# Fitting a minibinder to a bacterial STAS/SEC14 domain-containing protein

The surface covered by this binder, on a bacterial STAS/SEC14 domain-containing protein, is mostly helical and mixes hydrophobic side chains with positively charged lysines. The binder is an 84-residue miniprotein with four helices.

Target sequence: MVERIRFIKHAGRDILLLDFSNFNADDFFEAIDFAKDVIASQPEKSLLTLTDVTGARFDKYVTMELKEFASHNKPYVKAAAVVGVKGLKEVILNTIMLFSQRKFHAFDSIEDAKEWLTKN

Starting binder sequence: NSNSSSSSAKRILRALARALFDAAEDNGGSDKFKRIAKALERAAEQEPDVTLESLSSLLSSVFKDDDDDDDLVADMIDLFFAFL

All structures and outcomes here come from computation, and none from experiment. Each trial makes substitutions in the running best binder and is compared with it.

## Helix 4 and the surrounding bundle

Problem 1. Met76, in binder helix 4, rests against target Lys89. What does Met76Phe do?

Solution. The variant ranks better and becomes the running best. Phe76 keeps target Lys89 and adds Phe58 and Thr63, suggesting that a ring fills the space between them more fully.

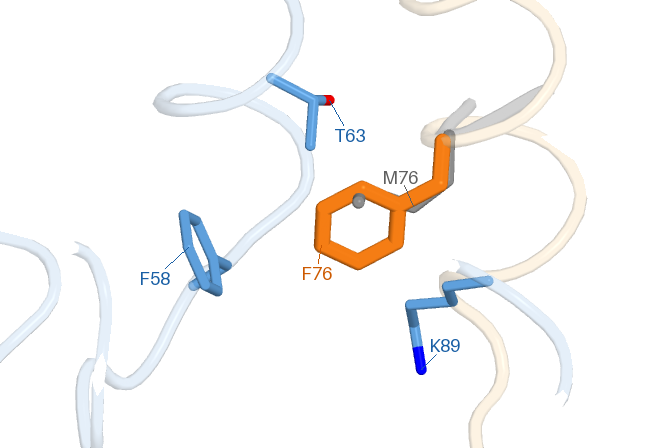
Met76Phe, with the old side chain in gray, the new in orange, and target Phe58, Thr63 and Lys89 in blue. Only one of the repeated predictions is pictured each time, with dashes for its possible hydrogen bonds; the text goes by what most predictions agree on, which may be fewer bonds.

Problem 2. Binder Ala15 touches target Phe99, and binder Ile36 touches target Leu88. How do Ala15Pro and Ile36Phe fare together?

Solution. They rank far worse, and no reliable complex emerges. Proline probably disrupts helix 1, though the bulkier residue in helix 2 may contribute.

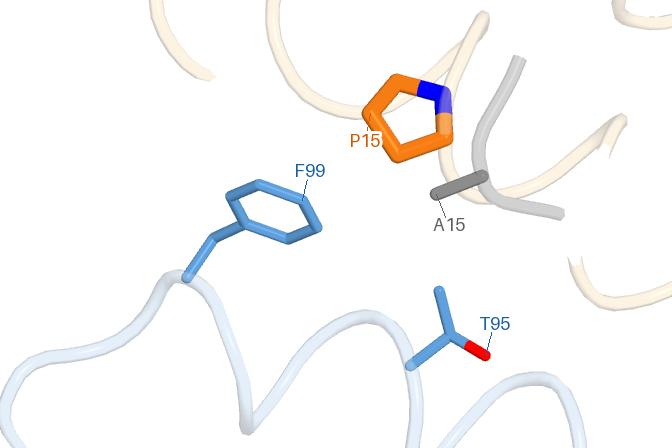
Ala15Pro beside target Thr95 and Phe99.

Problem 3. Ser56, in binder helix 3, makes no lasting target contact. What follows from Ser56Arg?

Solution. Predicted affinity is essentially unchanged, so serine stays. Arginine also finds no steady partner on the target, which likely explains the tie.

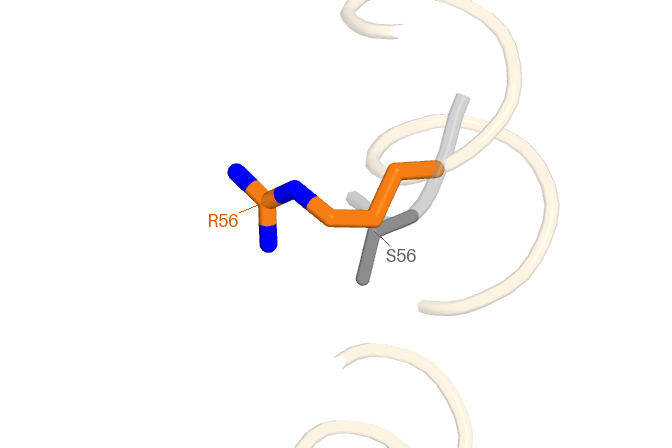
Ser56Arg, with no target residue near enough to draw.

Problem 4. Binder Asp75 meets target Lys60 and Thr63, while binder Asp78 forms a salt bridge with target Lys67. What about Asp75Lys with Asp78Tyr?

Solution. Predicted affinity falls sharply. Lys75 disengages, and Tyr78 touches target Ile96. Losing negative charges and adding a positive one probably suits this lysine-bearing edge poorly.

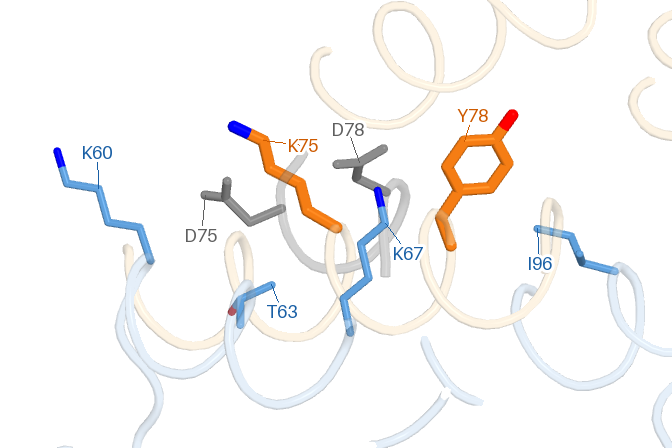
Asp75Lys and Asp78Tyr with target Lys60, Thr63, Lys67 and Ile96.

Problem 5. Binder Leu16 covers target Ile92 and Thr95. Binder Phe83 nestles among target Ala70, Met97, Arg102 and Phe104, with backbone hydrogen bonds to Ser100 and Arg102. What do Leu16Ala and Phe83Met do?

Solution. The pair is predicted to bind far worse and cannot be placed with confidence. Both substitutions plausibly remove hydrophobic packing, but their effects cannot be separated.

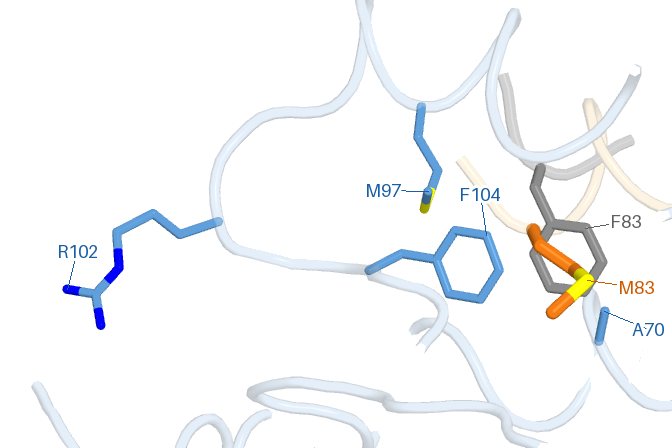
Phe83Met among target Ala70, Met97, Arg102 and Phe104.

Problem 6. Binder Phe76 touches target Phe58, Thr63 and Lys89, and binder Phe80 touches target Lys89, Ile92 and Leu93. How do Phe76Leu and Phe80Val compare?

Solution. The design ranks worse. Leu76 meets target Lys89 and Ile92, while Val80 meets target Leu93, Ile96 and Met97. The smaller side chains may fill this surface less well than the rings.

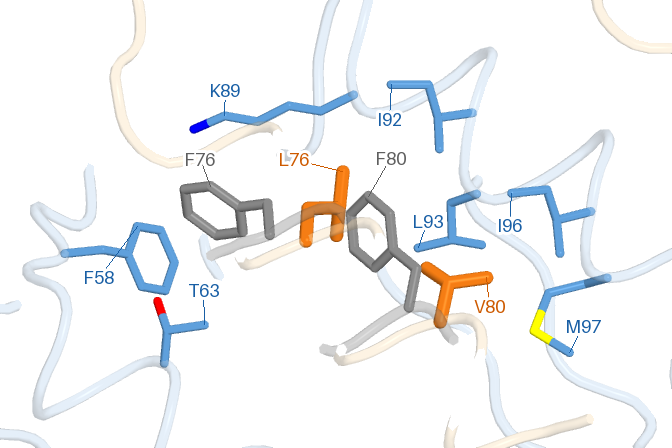
Phe76Leu and Phe80Val with target Phe58, Thr63, Lys89, Ile92, Leu93, Ile96 and Met97.

Problem 7. With binder Phe76 still against target Phe58, Thr63 and Lys89, what does Phe76Tyr change?

Solution. The ranking is about level, and phenylalanine stays. Tyr76 retains target Phe58 and Lys89 but not Thr63, suggesting that the shared six-membered ring is what matters.

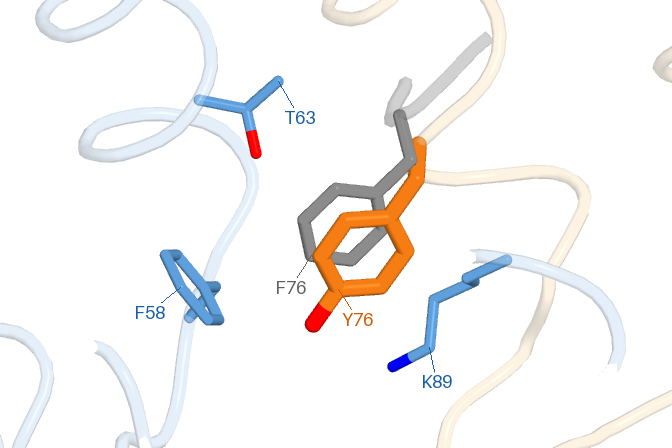
Phe76Tyr beside target Phe58, Thr63 and Lys89.

## Helices 1 and 2 along the hydrophobic ridge

Problem 8. Binder Leu16 lies on target Ile92 and Thr95. What happens with Leu16His?

Solution. This substitution is predicted to diminish binding greatly, leaving no dependable binding arrangement. A polar ring is probably a poor match for the largely nonpolar spot that leucine occupies.

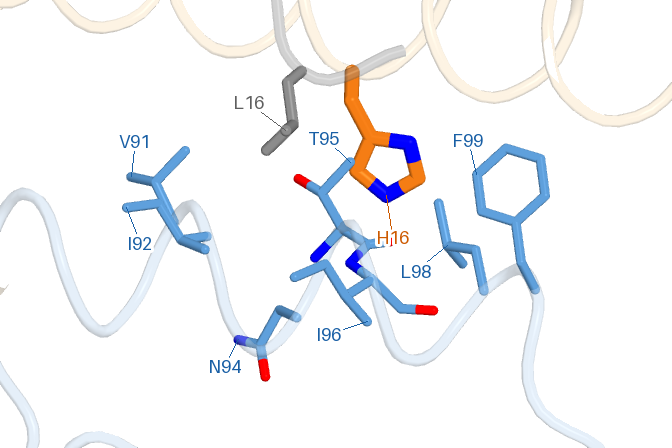
Leu16His, laid onto the earlier design's pose, with target Val91, Ile92, Asn94, Thr95, Ile96, Leu98 and Phe99.

Problem 9. Binder Ala19, in helix 1, only grazes target Val91 and Thr95. How does Ala19Lys fare?

Solution. It ranks worse. Lys19 does settle against target Thr95, but placing a long, charged side chain here may cost more than the contact returns.

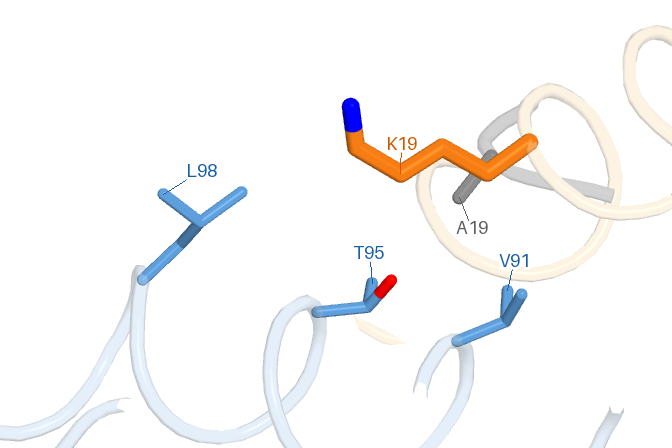
Ala19Lys near target Val91, Thr95 and Leu98.

Problem 10. Binder Ala19 skims target Val91 and Thr95, and binder Ala23 skims the same valine. What do Ala19Met and Ala23Phe bring?

Solution. Predicted affinity falls. Met19 reaches target Val91 and Ile92, and Phe23 reaches target Leu88. Binder Leu20 and Ile36 lose their respective contacts with target Val91 and Leu88, so the added bulk may displace existing packing.

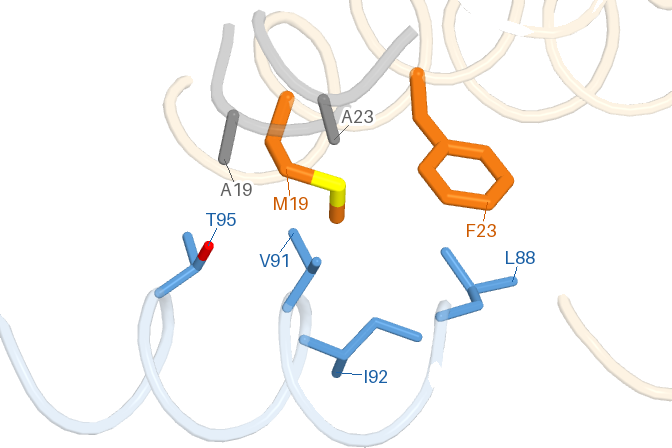
Ala19Met and Ala23Phe with target Leu88, Val91, Ile92 and Thr95.

Problem 11. What does Ala19Gln do, putting an uncharged amide where alanine brushes target Val91 and Thr95?

Solution. The variant is predicted to bind worse. Gln19 contacts target Thr95. Charged, hydrophobic and neutral polar replacements all appear in lower-ranked designs, which points to limited room.

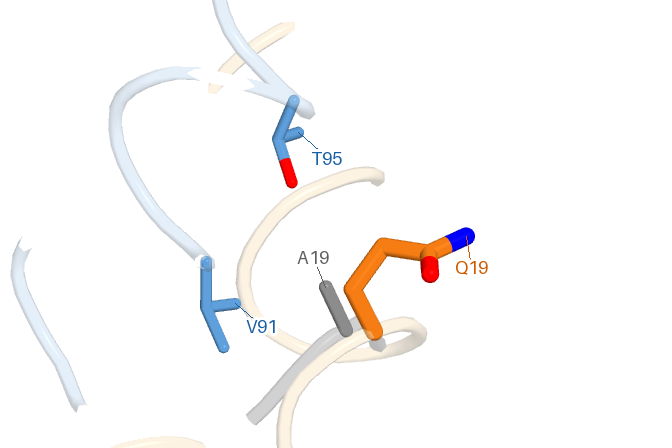
Ala19Gln beside target Val91 and Thr95.

Problem 12. Binder Arg11, in helix 1, leans on target Phe99. What is the effect of Arg11Ala?

Solution. The design ranks worse. Ala11 still touches target Phe99, but a methyl group presumably covers less of the ring. Contacts also rearrange around helix 4, so the cause may not be wholly local.

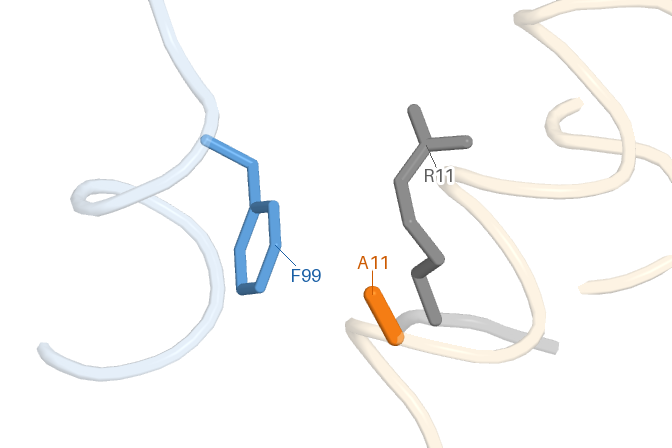
Arg11Ala next to target Phe99.

Problem 13. Binder Phe33, in helix 2, covers target Gly87 and Leu88. How does Phe33Lys compare?

Solution. Predicted affinity falls. Lys33 keeps only target Leu88, which binder Ile36 no longer touches. A flat hydrophobic ring likely caps this patch better than a flexible, charged chain.

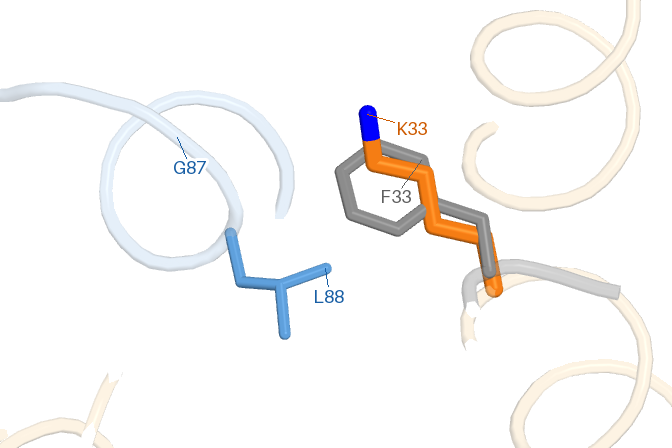
Phe33Lys with target Gly87 and Leu88.

## The rim and core of the interface

Problem 14. Binder Ile12 touches target Phe99, binder Asp75 meets target Lys60 and Thr63, and binder Asp78 pairs with target Lys67. What comes of Ile12Leu, Asp75Glu and Asp78Phe?

Solution. Together they rank worse, and the binder shifts. Leu12 touches target Ile96 and Phe99, Glu75 keeps target Thr63, and Phe78 has no stable partner. The lost salt bridge is a possible cause, as in trial 4, though neither trial isolates it.

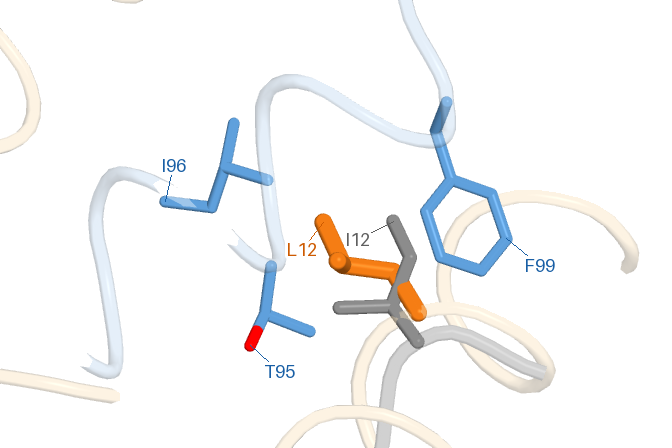
Ile12Leu near target Thr95, Ile96 and Phe99.

Problem 15. Binder Ser8 has no regular target contact, while binder Ala82 touches target Lys67. What do Ser8Met and Ala82Ser do?

Solution. They are predicted to boost binding, and both enter the running best. Met8 reaches target Phe99, and Ser82 stays against target Lys67. Either extra cover for the ring or a more polar neighbor for the lysine could be responsible.

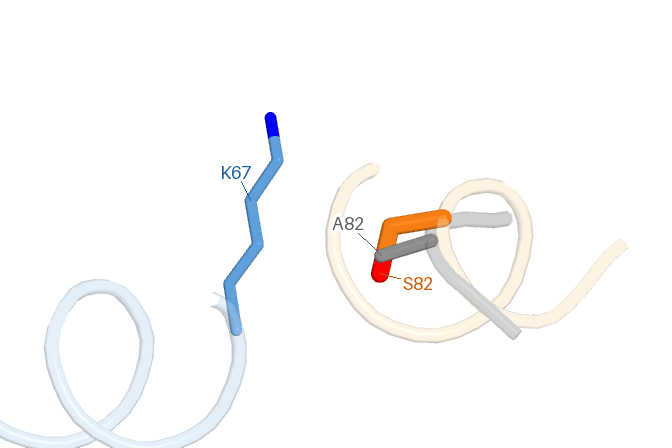
Ala82Ser beside target Lys67.

Problem 16. Binder Asp26 has no steady target partner, binder Phe63 touches target Leu88 and Ile92, and binder Leu72 touches target Phe58, Asp59 and Lys60. How do Asp26Arg, Phe63Val and Leu72Glu fare?

Solution. Predicted affinity rises, and all three carry forward. Glu72 forms a salt bridge with target Lys89, Val63 keeps target Leu88, and binder Leu59 picks up target Ile92. Arg26 remains unengaged. The new charge pair is a plausible contributor, but it is not tested alone.

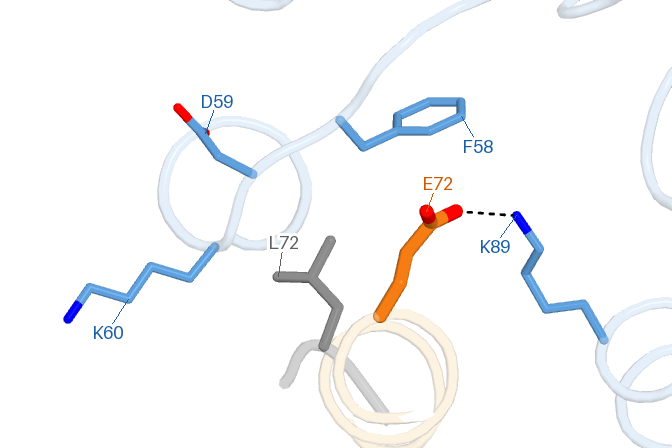
Leu72Glu with target Phe58, Asp59, Lys60 and Lys89.

Problem 17. Binder Phe80 sits against target Lys89, Ile92 and Leu93, and binder Phe81 against target Ile96. What follows from Phe80Val and Phe81Asn?

Solution. The variant ranks far worse. Neither new residue holds a target contact, and packing is lost elsewhere too. Removing the adjacent rings probably hollows out the hydrophobic center of the interface.

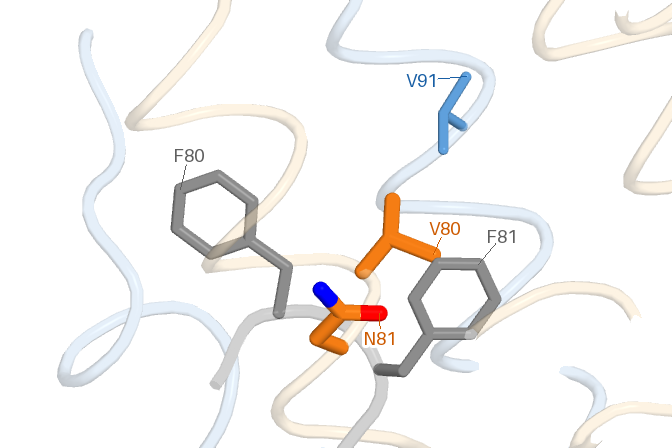
Phe80Val and Phe81Asn near target Val91, with the old binder laid onto the new pose.

Problem 18. Binder Ile36 meets target Leu88, and binder Phe76 meets target Phe58, Thr63 and Lys89. What about Ile36Glu with Phe76His?

Solution. The pair is predicted to diminish binding. Glu36 loses touch with the target, while His76 keeps target Phe58 and hydrogen-bonds to Lys89. That bond apparently does not repay the lost nonpolar packing.

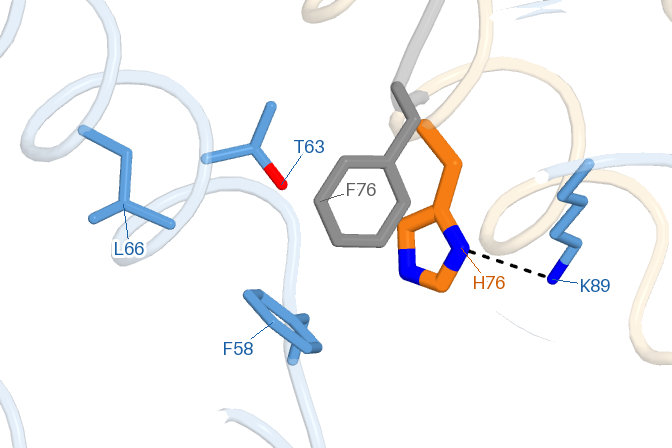
Phe76His among target Phe58, Thr63, Leu66 and Lys89.

Problem 19. Binder Ala19 now rests on target Thr95, binder Glu72 pairs with target Lys89, and binder Asp75 lightly brushes target Lys60 and Thr63. What do Ala19Gly, Glu72Tyr and Asp75Asn do?

Solution. The design ranks worse. Gly19 only grazes target Val91 and Tyr72 disengages, although Asn75 settles against target Lys60 and Thr63. The missing salt bridge and glycine's tendency to loosen helices may both matter.

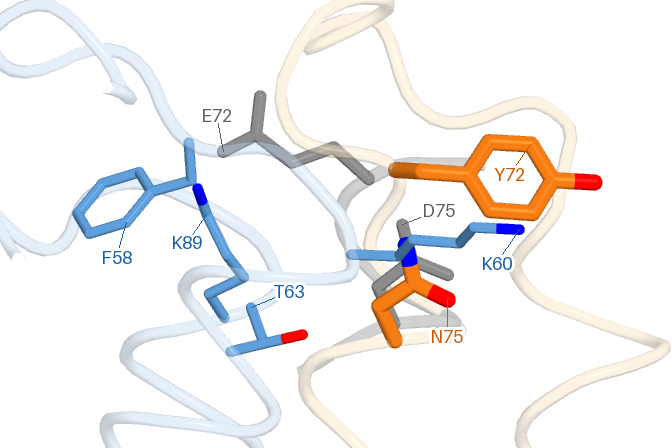
Glu72Tyr and Asp75Asn with target Phe58, Lys60, Thr63 and Lys89.

## The whole interface

The overall best comes from trial 16 and ranks far better than the start. It carries Ser8Met, Asp26Arg, Phe63Val, Leu72Glu, Met76Phe and Ala82Ser.

Final binder sequence: NSNSSSSMAKRILRALARALFDAAERNGGSDKFKRIAKALERAAEQEPDVTLESLSSLLSSVVKDDDDDDDEVADFIDLFFSFL

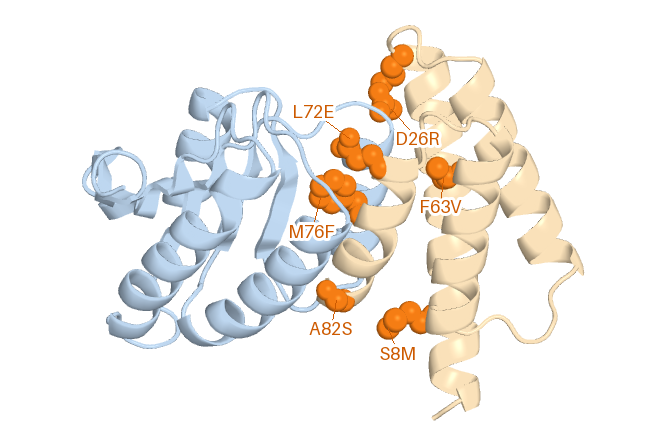
The final complex, with the target in pale blue, the binder in pale orange, and side chains that differ from the start as orange spheres.

The predictions favor an aromatic face on binder helix 4. Phenylalanine or tyrosine suits position 76, between target Phe58 and Lys89. Combined substitutions also support keeping binder Phe80, Phe81 and Phe83 over the patch around target Leu93, Ile96 and Met97. Along the target ridge from Leu88 to Phe99, the favored binder residues are hydrophobic Leu16 and Phe33, small Ala19, long Arg11 and probably Ile36. At the rim, acidic side chains at binder positions 72, 75 and 78 appear to suit the target's lysines, though none is tested alone.

The predictions argue against polar or smaller residues in the hydrophobic center, longer side chains at binder position 19, the loss of rim acids and, probably, proline within helix 1.